The starting design was a 79-residue minibinder set against a mostly helical face of a YCII-related domain-containing protein from Actinomycetes.

Target: MDDGAAHEPEEWVVLLHTPGPGVDGPIFGDPRFAHHRAFLQSMAERGWLVAAGPFGDAGAEGMTVLRVRGPGAAAEAKRLAEADQSVTQGLLTVRVRPWRVVSQAEPATS

Starting design: SSPGDRLLVVERFRNEDGREWRLTVFLTPDGEYVVEAESILIVVIRSSDVREALEEASAYAGIPEAVVERVLRAVRRAR

Backbone model:
């Protein structure tokens, strides 16, 4: 556990999405959602994507959890999230929040 | 998948962005469909309505409409 060599701090970044102003139709049917899919794909390719999806309790709101490592990675994740064309074209808003994960469980084994 | 889930369909496809994916549809003992699409990331949608699950999965995985319709036909045959 304490070998130090794998010590690079991870940073967690939460992206909170709501429908953009004036968006009344289904988010998933909107052609601009393909931009959000491309954003999620690029986060996965960087190894940063932990999970993403809509909240189950209301609306078309959703959340993406990223875990990044290395100098400037959290700032780059913020820049990329704000540059997602689903956001810049007004389908979604994004609020980008650093998240201090102070407690975490291991996945259960069967 | 969990014990008791019934595998209905396995399909490989190239998505709308040109990437290779695998699509799997399960039916749970409780009558819920589980649509799983996998590439570098995994999309999992659960619904009692398999068309709704496939359409939502298509938004996240870029599943072509022809593949969605083909899978729906395969689900109907397998139930």
């Amino acid at each position: 556990m304490d070998d130090g060599a794998a010590h690079e701090p991870e940073e967690w970044v939460v992206l909170l999405h709501t429908p953009g102003p004036g968006v009344d139709g289904p988010i998933f049917g909107d052609p601009r959602f393909a931009h959000h899919r491309a954003f999620l794909q690029s986060m996965a390719e960087r190894g940063w994507l932990v999970a993403a999806g809509p909240f189950g309790d209301a609306g078309a709101e959703g959340m993406t959890v990223l875990r990044v490592r290395g100098p400037g990675a959290a700032a780059e994740a913020k820049r990329l999230a704000e540059a997602d064309q689903s956001v810049t074209q007004g389908l979604l808003t994004v609020r980008v929040r650093p998240w201090r994960v102070v407690s975490q469980a291991e996945p259960a084994t069967s | 998948s969990s014990p008791g889930d019934r595998l209905l369909v396995v399909e490989r496809f190239r998505n709308e962005d040109g990437r290779e994916w695998r699509l799997t549809v399960f039916l749970t003992p409780d009558g819920e469909y589980v649509v799983e699409a996998e590439s570098i990331l995994i999309v999992v949608i659960r619904s009692s309505d398999v068309r709704e699950a496939l359409e939502e999965a298509s938004a996240y995985a870029g599943i072509p409409e022809a593949v969605v319709e083909r899978v729906l036909r395969a689900v109907r045959r397998a139930r």

The binder's helix 1 lay over a hydrophobic patch, with E56 against target F28, A59 against F28 and F33, and Y60 against F28, F33, L40 and P54. The backbone of A59 hydrogen-bonded to target R37, which also formed salt bridges with binder E16 and D17. Binder R19 lay along target Q41 and paired with E45. In a binder loop, I40 touched target A44 and E45, and L41 touched A44 and L49.

All structures and outcomes here were computed, not measured. Each mutant was made from, and compared with, the best design so far, called the template.

## Mutant 1

With I40H, L41H and Y60L, the design ranked far lower, and no reliable pose emerged. Two hydrophobic loop residues had become polar while the ring spanning target F28, F33, L40 and P54 was removed. Either loss could have undermined the fit.

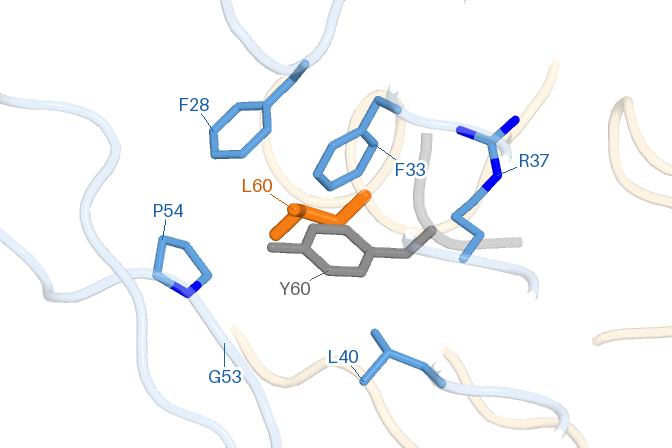
Y60L near target F28, F33, L40 and P54, with the old side chain gray, the new one orange and target residues blue. The close-ups each come from a single predicted structure, whose polar contacts are dashed; a bond that most other predictions lack is treated as absent in the text.

## Mutant 2

The D17Q, R19H, I40A mutant was predicted to bind more weakly. Q17 hydrogen-bonded to target R37 and the A34 backbone, H19 kept only Q41, and A40 reached only A44. Binder S39 gained a hydrogen bond to target Q41, while binder E56 left F28. The new hydrogen bonds apparently did not make up for two lost salt bridges and reduced packing.

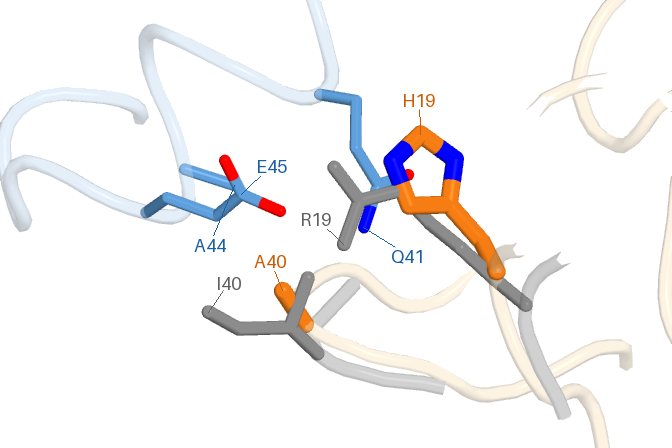
I40A and R19H beside target Q41, A44 and E45.

## Mutant 3

R19S, L41K and A59D made the modelled interface deteriorate sharply, leaving no dependable pose. Serine was too short to replace arginine opposite target E45, and the other mutations put charges where nonpolar side chains had packed, a plausible cost.

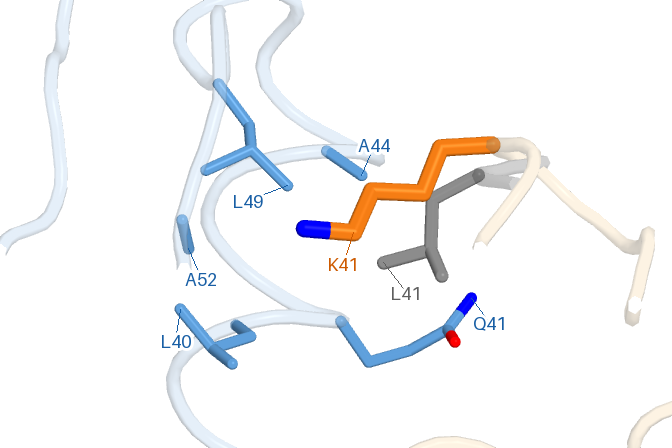
L41K, laid onto the earlier design's pose, near target L40, Q41, A44 and L49.

## Mutant 4

Combining D17E, A59F and Y60M gave a design that ranked worse. E17 preserved the salt bridge to target R37. F59 kept its backbone hydrogen bond but traded target F33 for G29, M60 lost F33 and L40, and binder E56 left F28. Poorer coverage of the hydrophobic patch was the likely cause.

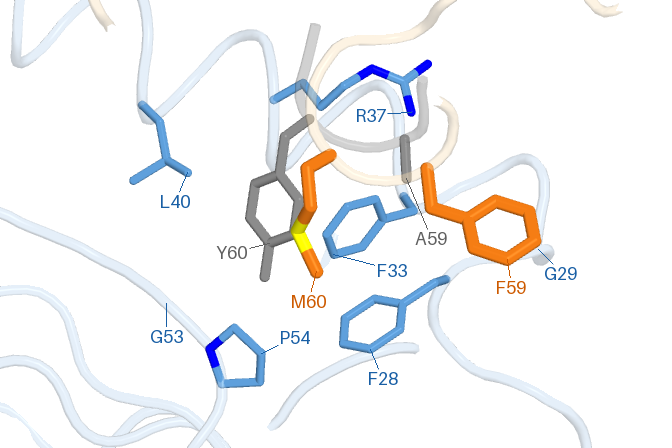
Y60M and A59F among target F28, G29, F33 and L40.

## Mutant 5

The E16I, S39K, E56R mutant ranked much lower and could not be placed with confidence. It removed one acidic partner of target R37 and added two positive charges, probably a poor match for a site built around an arginine.

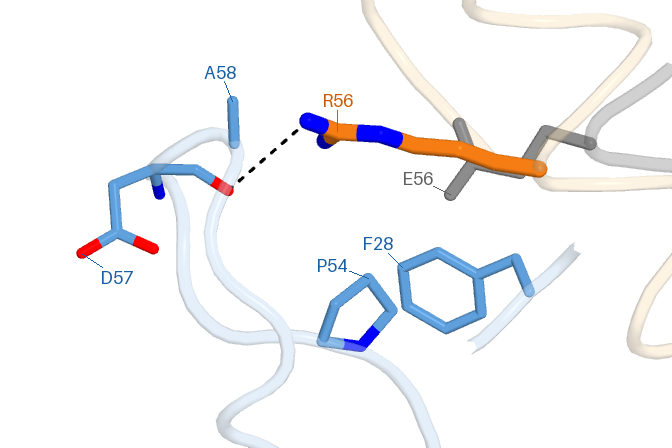
E56R near target F28, P54, D57 and A58.

## Mutant 6

E20D, I40L and E55L together were predicted to bind more tightly, and this mutant became the template. Binder L40 touched target A44 and E45 just as isoleucine had, and positions 20 and 55 made no lasting target contact before or after. The contacts did not explain the gain.

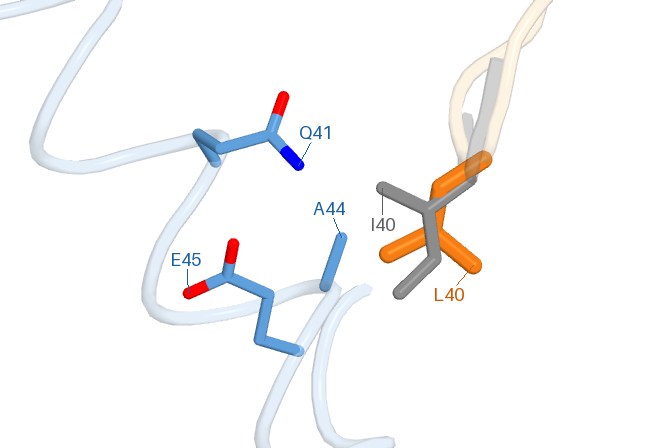
I40L beside target Q41, A44 and E45.

## Mutant 7

The modelled interface deteriorated greatly with D17N, L41F and Y60H. N17 replaced the salt bridge to target R37 with hydrogen bonds to R37 and the A34 backbone, and F41 shifted from target A44 to L49. The smaller, more polar H60 lost target F33 and L40, while binder E56 lost F28 and A59 lost F33. Both charge pairing and hydrophobic packing seemed to suffer.

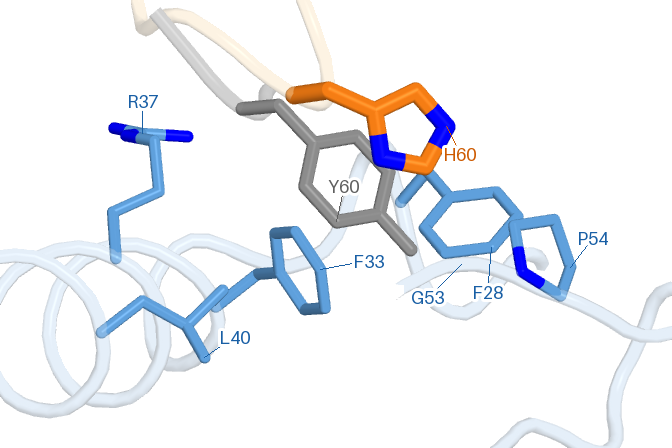
Y60H facing target F28, F33, L40 and P54.

## Mutant 8

W21V alone ranked higher and was carried forward. Neither side chain at this strand 2 position made steady contact with the target. However, binder D17 gained a hydrogen bond to target Q41 and binder L40 packed against that glutamine, while R19 lost Q41 and L41 lost A44. Removing the bulky ring may have let the nearby loops settle differently.

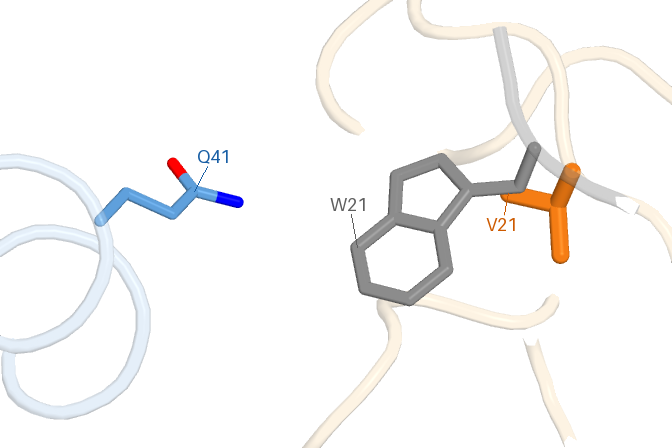
W21V with target Q41.

## Mutant 9

With L7E, V50I and E56I, the modelled interface improved, giving a new template. Positions 7 and 50 stayed clear of the target, but I56 reached target P54 as well as F28. Binder L55 now met target F28, and Y60 extended to G53. Replacing a charge with a hydrocarbon beside the patch plausibly helped, although E56I was not tested alone.

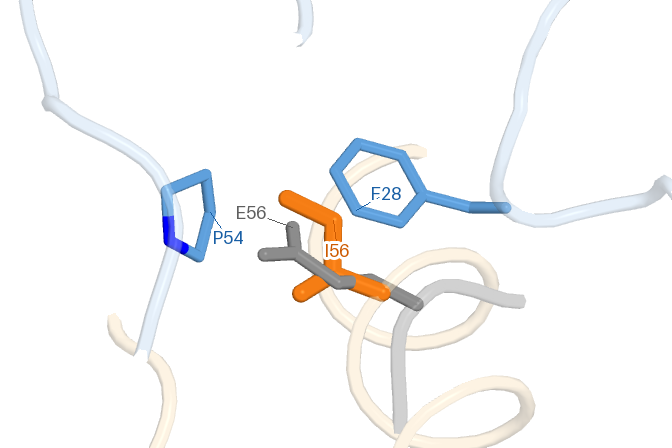
E56I against target F28 and P54.

## Mutant 10

The L41Y, L55Y, A59I mutant ranked far worse. Binder L41 had by then settled against target L40 and Q41, and tyrosine added A44 and L49. Y55 and I59 kept their predecessors' contacts, and binder R19 regained target Q41, but I56 lost F28. Three larger side chains may have crowded the fit, though the contacts scarcely accounted for so large a drop.

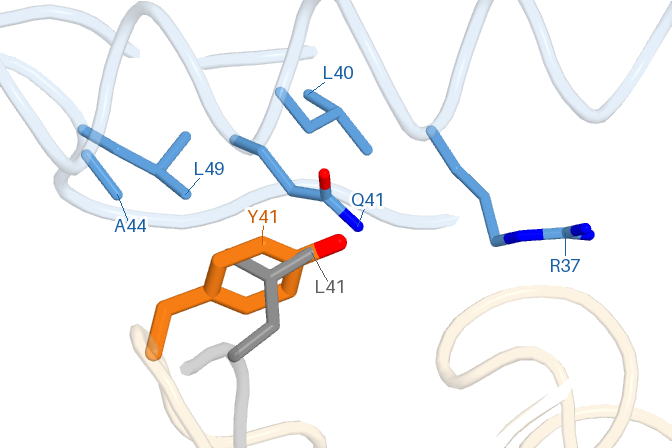
L41Y among target L40, Q41, A44 and L49.

## Mutant 11

R79A ranked about the same, so the template was retained. The binder's last residue had no steady target contact as either arginine or alanine.

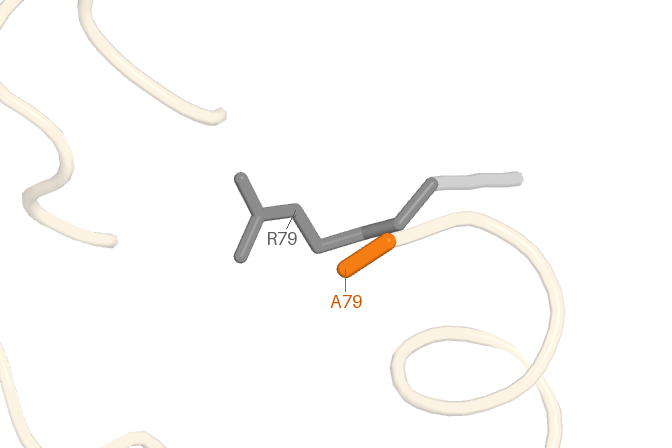
R79A, with no target residue close enough to be drawn.

## Mutant 12

L40G, A59I and G62K were predicted to bind far more weakly, with no trustworthy pose. Glycine removed the side chain that had lain against target Q41 and E45, isoleucine added bulk beside F28 and F33, and lysine brought a positive charge near R37. Any of these could have contributed.

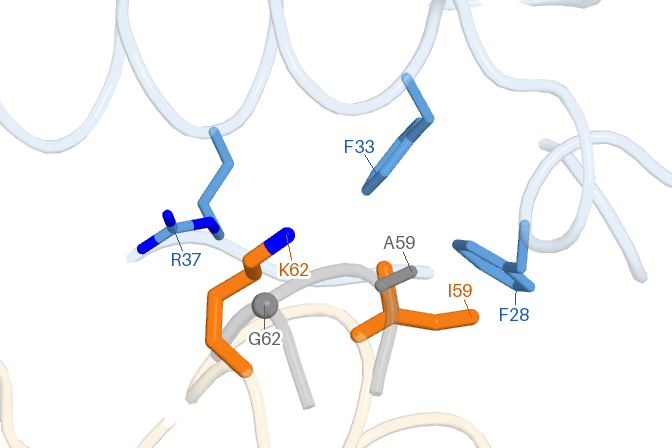
A59I and G62K near target F28, F33 and R37.

## Mutant 13

The design carrying R19K, L41G and Y60I ranked far lower and also lacked a credible pose. Lysine kept the charge at position 19, but the loop lost a hydrophobic side chain and helix 1 lost its broad ring, probably weakening two packing sites at once.

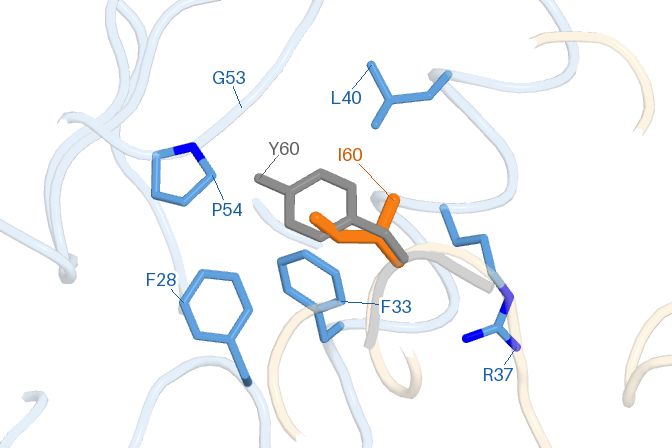
Y60I near target F28, F33, L40 and P54.

## Mutant 14

L41M, S58A and Y60V caused a large deterioration in the modelled interface. M41 added target A44 and L49, and position 58 still only grazed R37. V60 kept F33 but lost target F28, L40, G53 and P54, suggesting that valine was too small to span the patch.

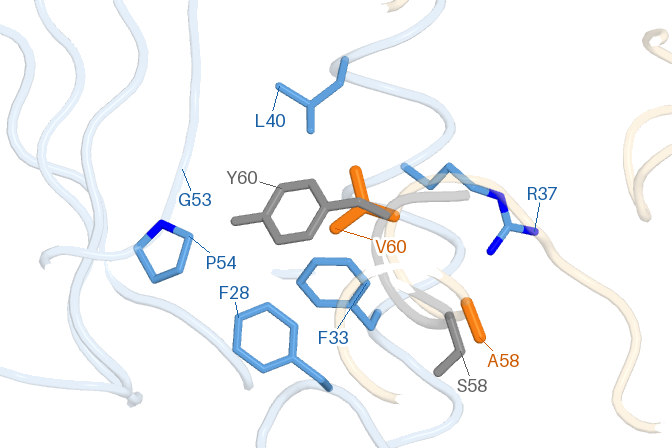
Y60V and S58A near target F28, F33, R37 and P54.

## Mutant 15

On its own, D17I was predicted to bind more weakly. Aspartate had formed a salt bridge with target R37 and a hydrogen bond with Q41, whereas isoleucine merely brushed Q41 and E45. This single mutation gave direct support to the value of those polar contacts.

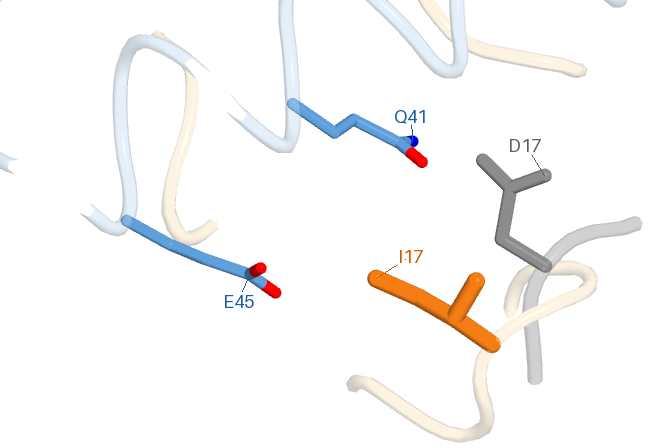
D17I near target Q41 and E45, with the old binder laid onto the new pose.

## Mutant 16

I45V left the ranking essentially unchanged and was not kept. This strand 4 position made no lasting target contact, and the loss of a methyl group appeared to be tolerated.

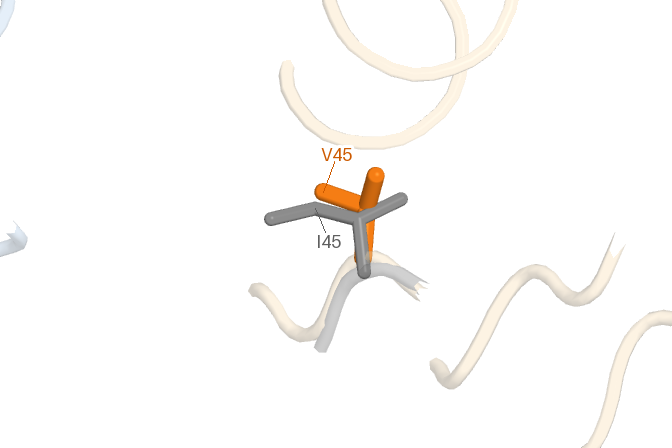
I45V, with no target residue near enough to appear.

## Mutant 17

With R19K, A59G and A61L, the design ranked much worse. K19 did not hold the salt bridge to target E45. G59 kept the backbone hydrogen bond to R37 but had no side chain for F28 and F33, and position 61 remained peripheral. Binder E16 also lost target R37, and L41 lost target L40 and Q41, suggesting a general loosening.

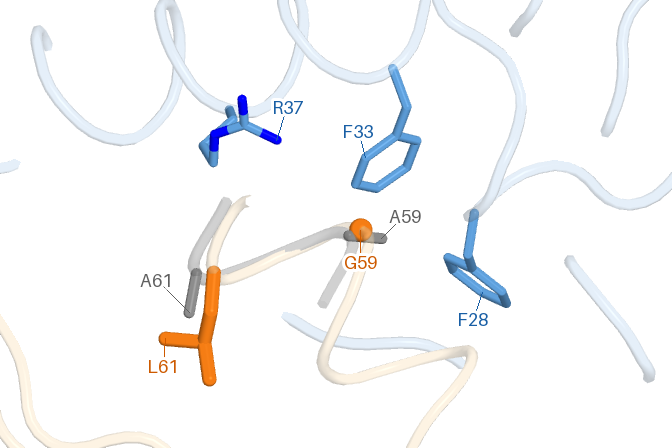
A59G and A61L beside target F28, F33 and R37.

## Mutant 18

The L41M, S58M, Y60F mutant ranked lower. M41 added target L49, M58 only skimmed F28 and R37, and F60 kept all of tyrosine's packing partners, so the contacts offered no clear cause. The drop was smaller than in mutant 14, which shared L41M, consistent with a ring suiting position 60 better than valine, although position 58 also differed.

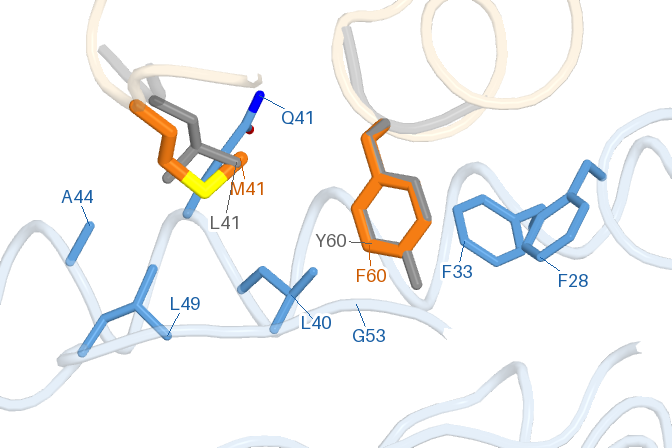
Y60F and L41M with target F28, F33, L40, Q41 and L49.

## What the target wants

The best design was mutant 9, carrying L7E, E20D, W21V, I40L, V50I, E55L and E56I. It ranked far higher than the start, and its interface was predicted with confidence.

Final design: SSPGDRELVVERFRNEDGRDVRLTVFLTPDGEYVVEAESLLIVVIRSSDIREALLIASAYAGIPEAVVERVLRAVRRAR

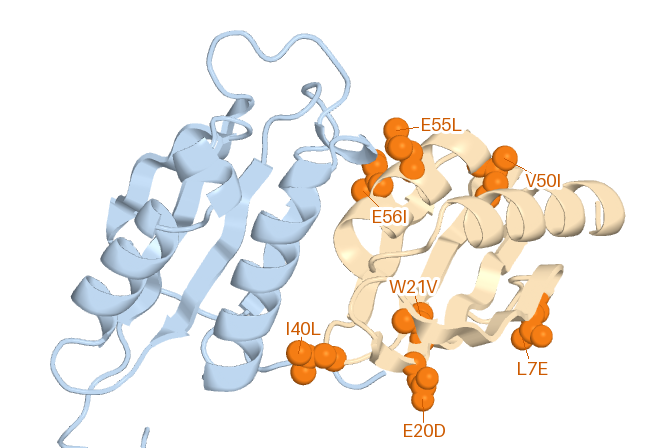
The final complex, with the target pale blue, the binder pale orange and side chains that differ from the start as orange spheres.

The predictions favored hydrophobic cover over target F28, F33, L40, G53 and P54, supplied by binder L55, I56, a small A59 and the broad ring of Y60. Around this they favored acids at binder positions 16 and 17 for target R37, arginine at 19 for target E45, and leucines at 40 and 41 against the helix bearing target Q41. Behind the interface, valine was preferred to tryptophan at binder position 21.

The modelled results argued against removing the charge at binder position 17. They also cautioned against replacing Y60, L41 or R19, changing the size of A59, and adding positive charge near target R37 or the hydrophobic patch, although these changes were only tested in combination. Extra contacts from larger side chains did not by themselves predict tighter binding.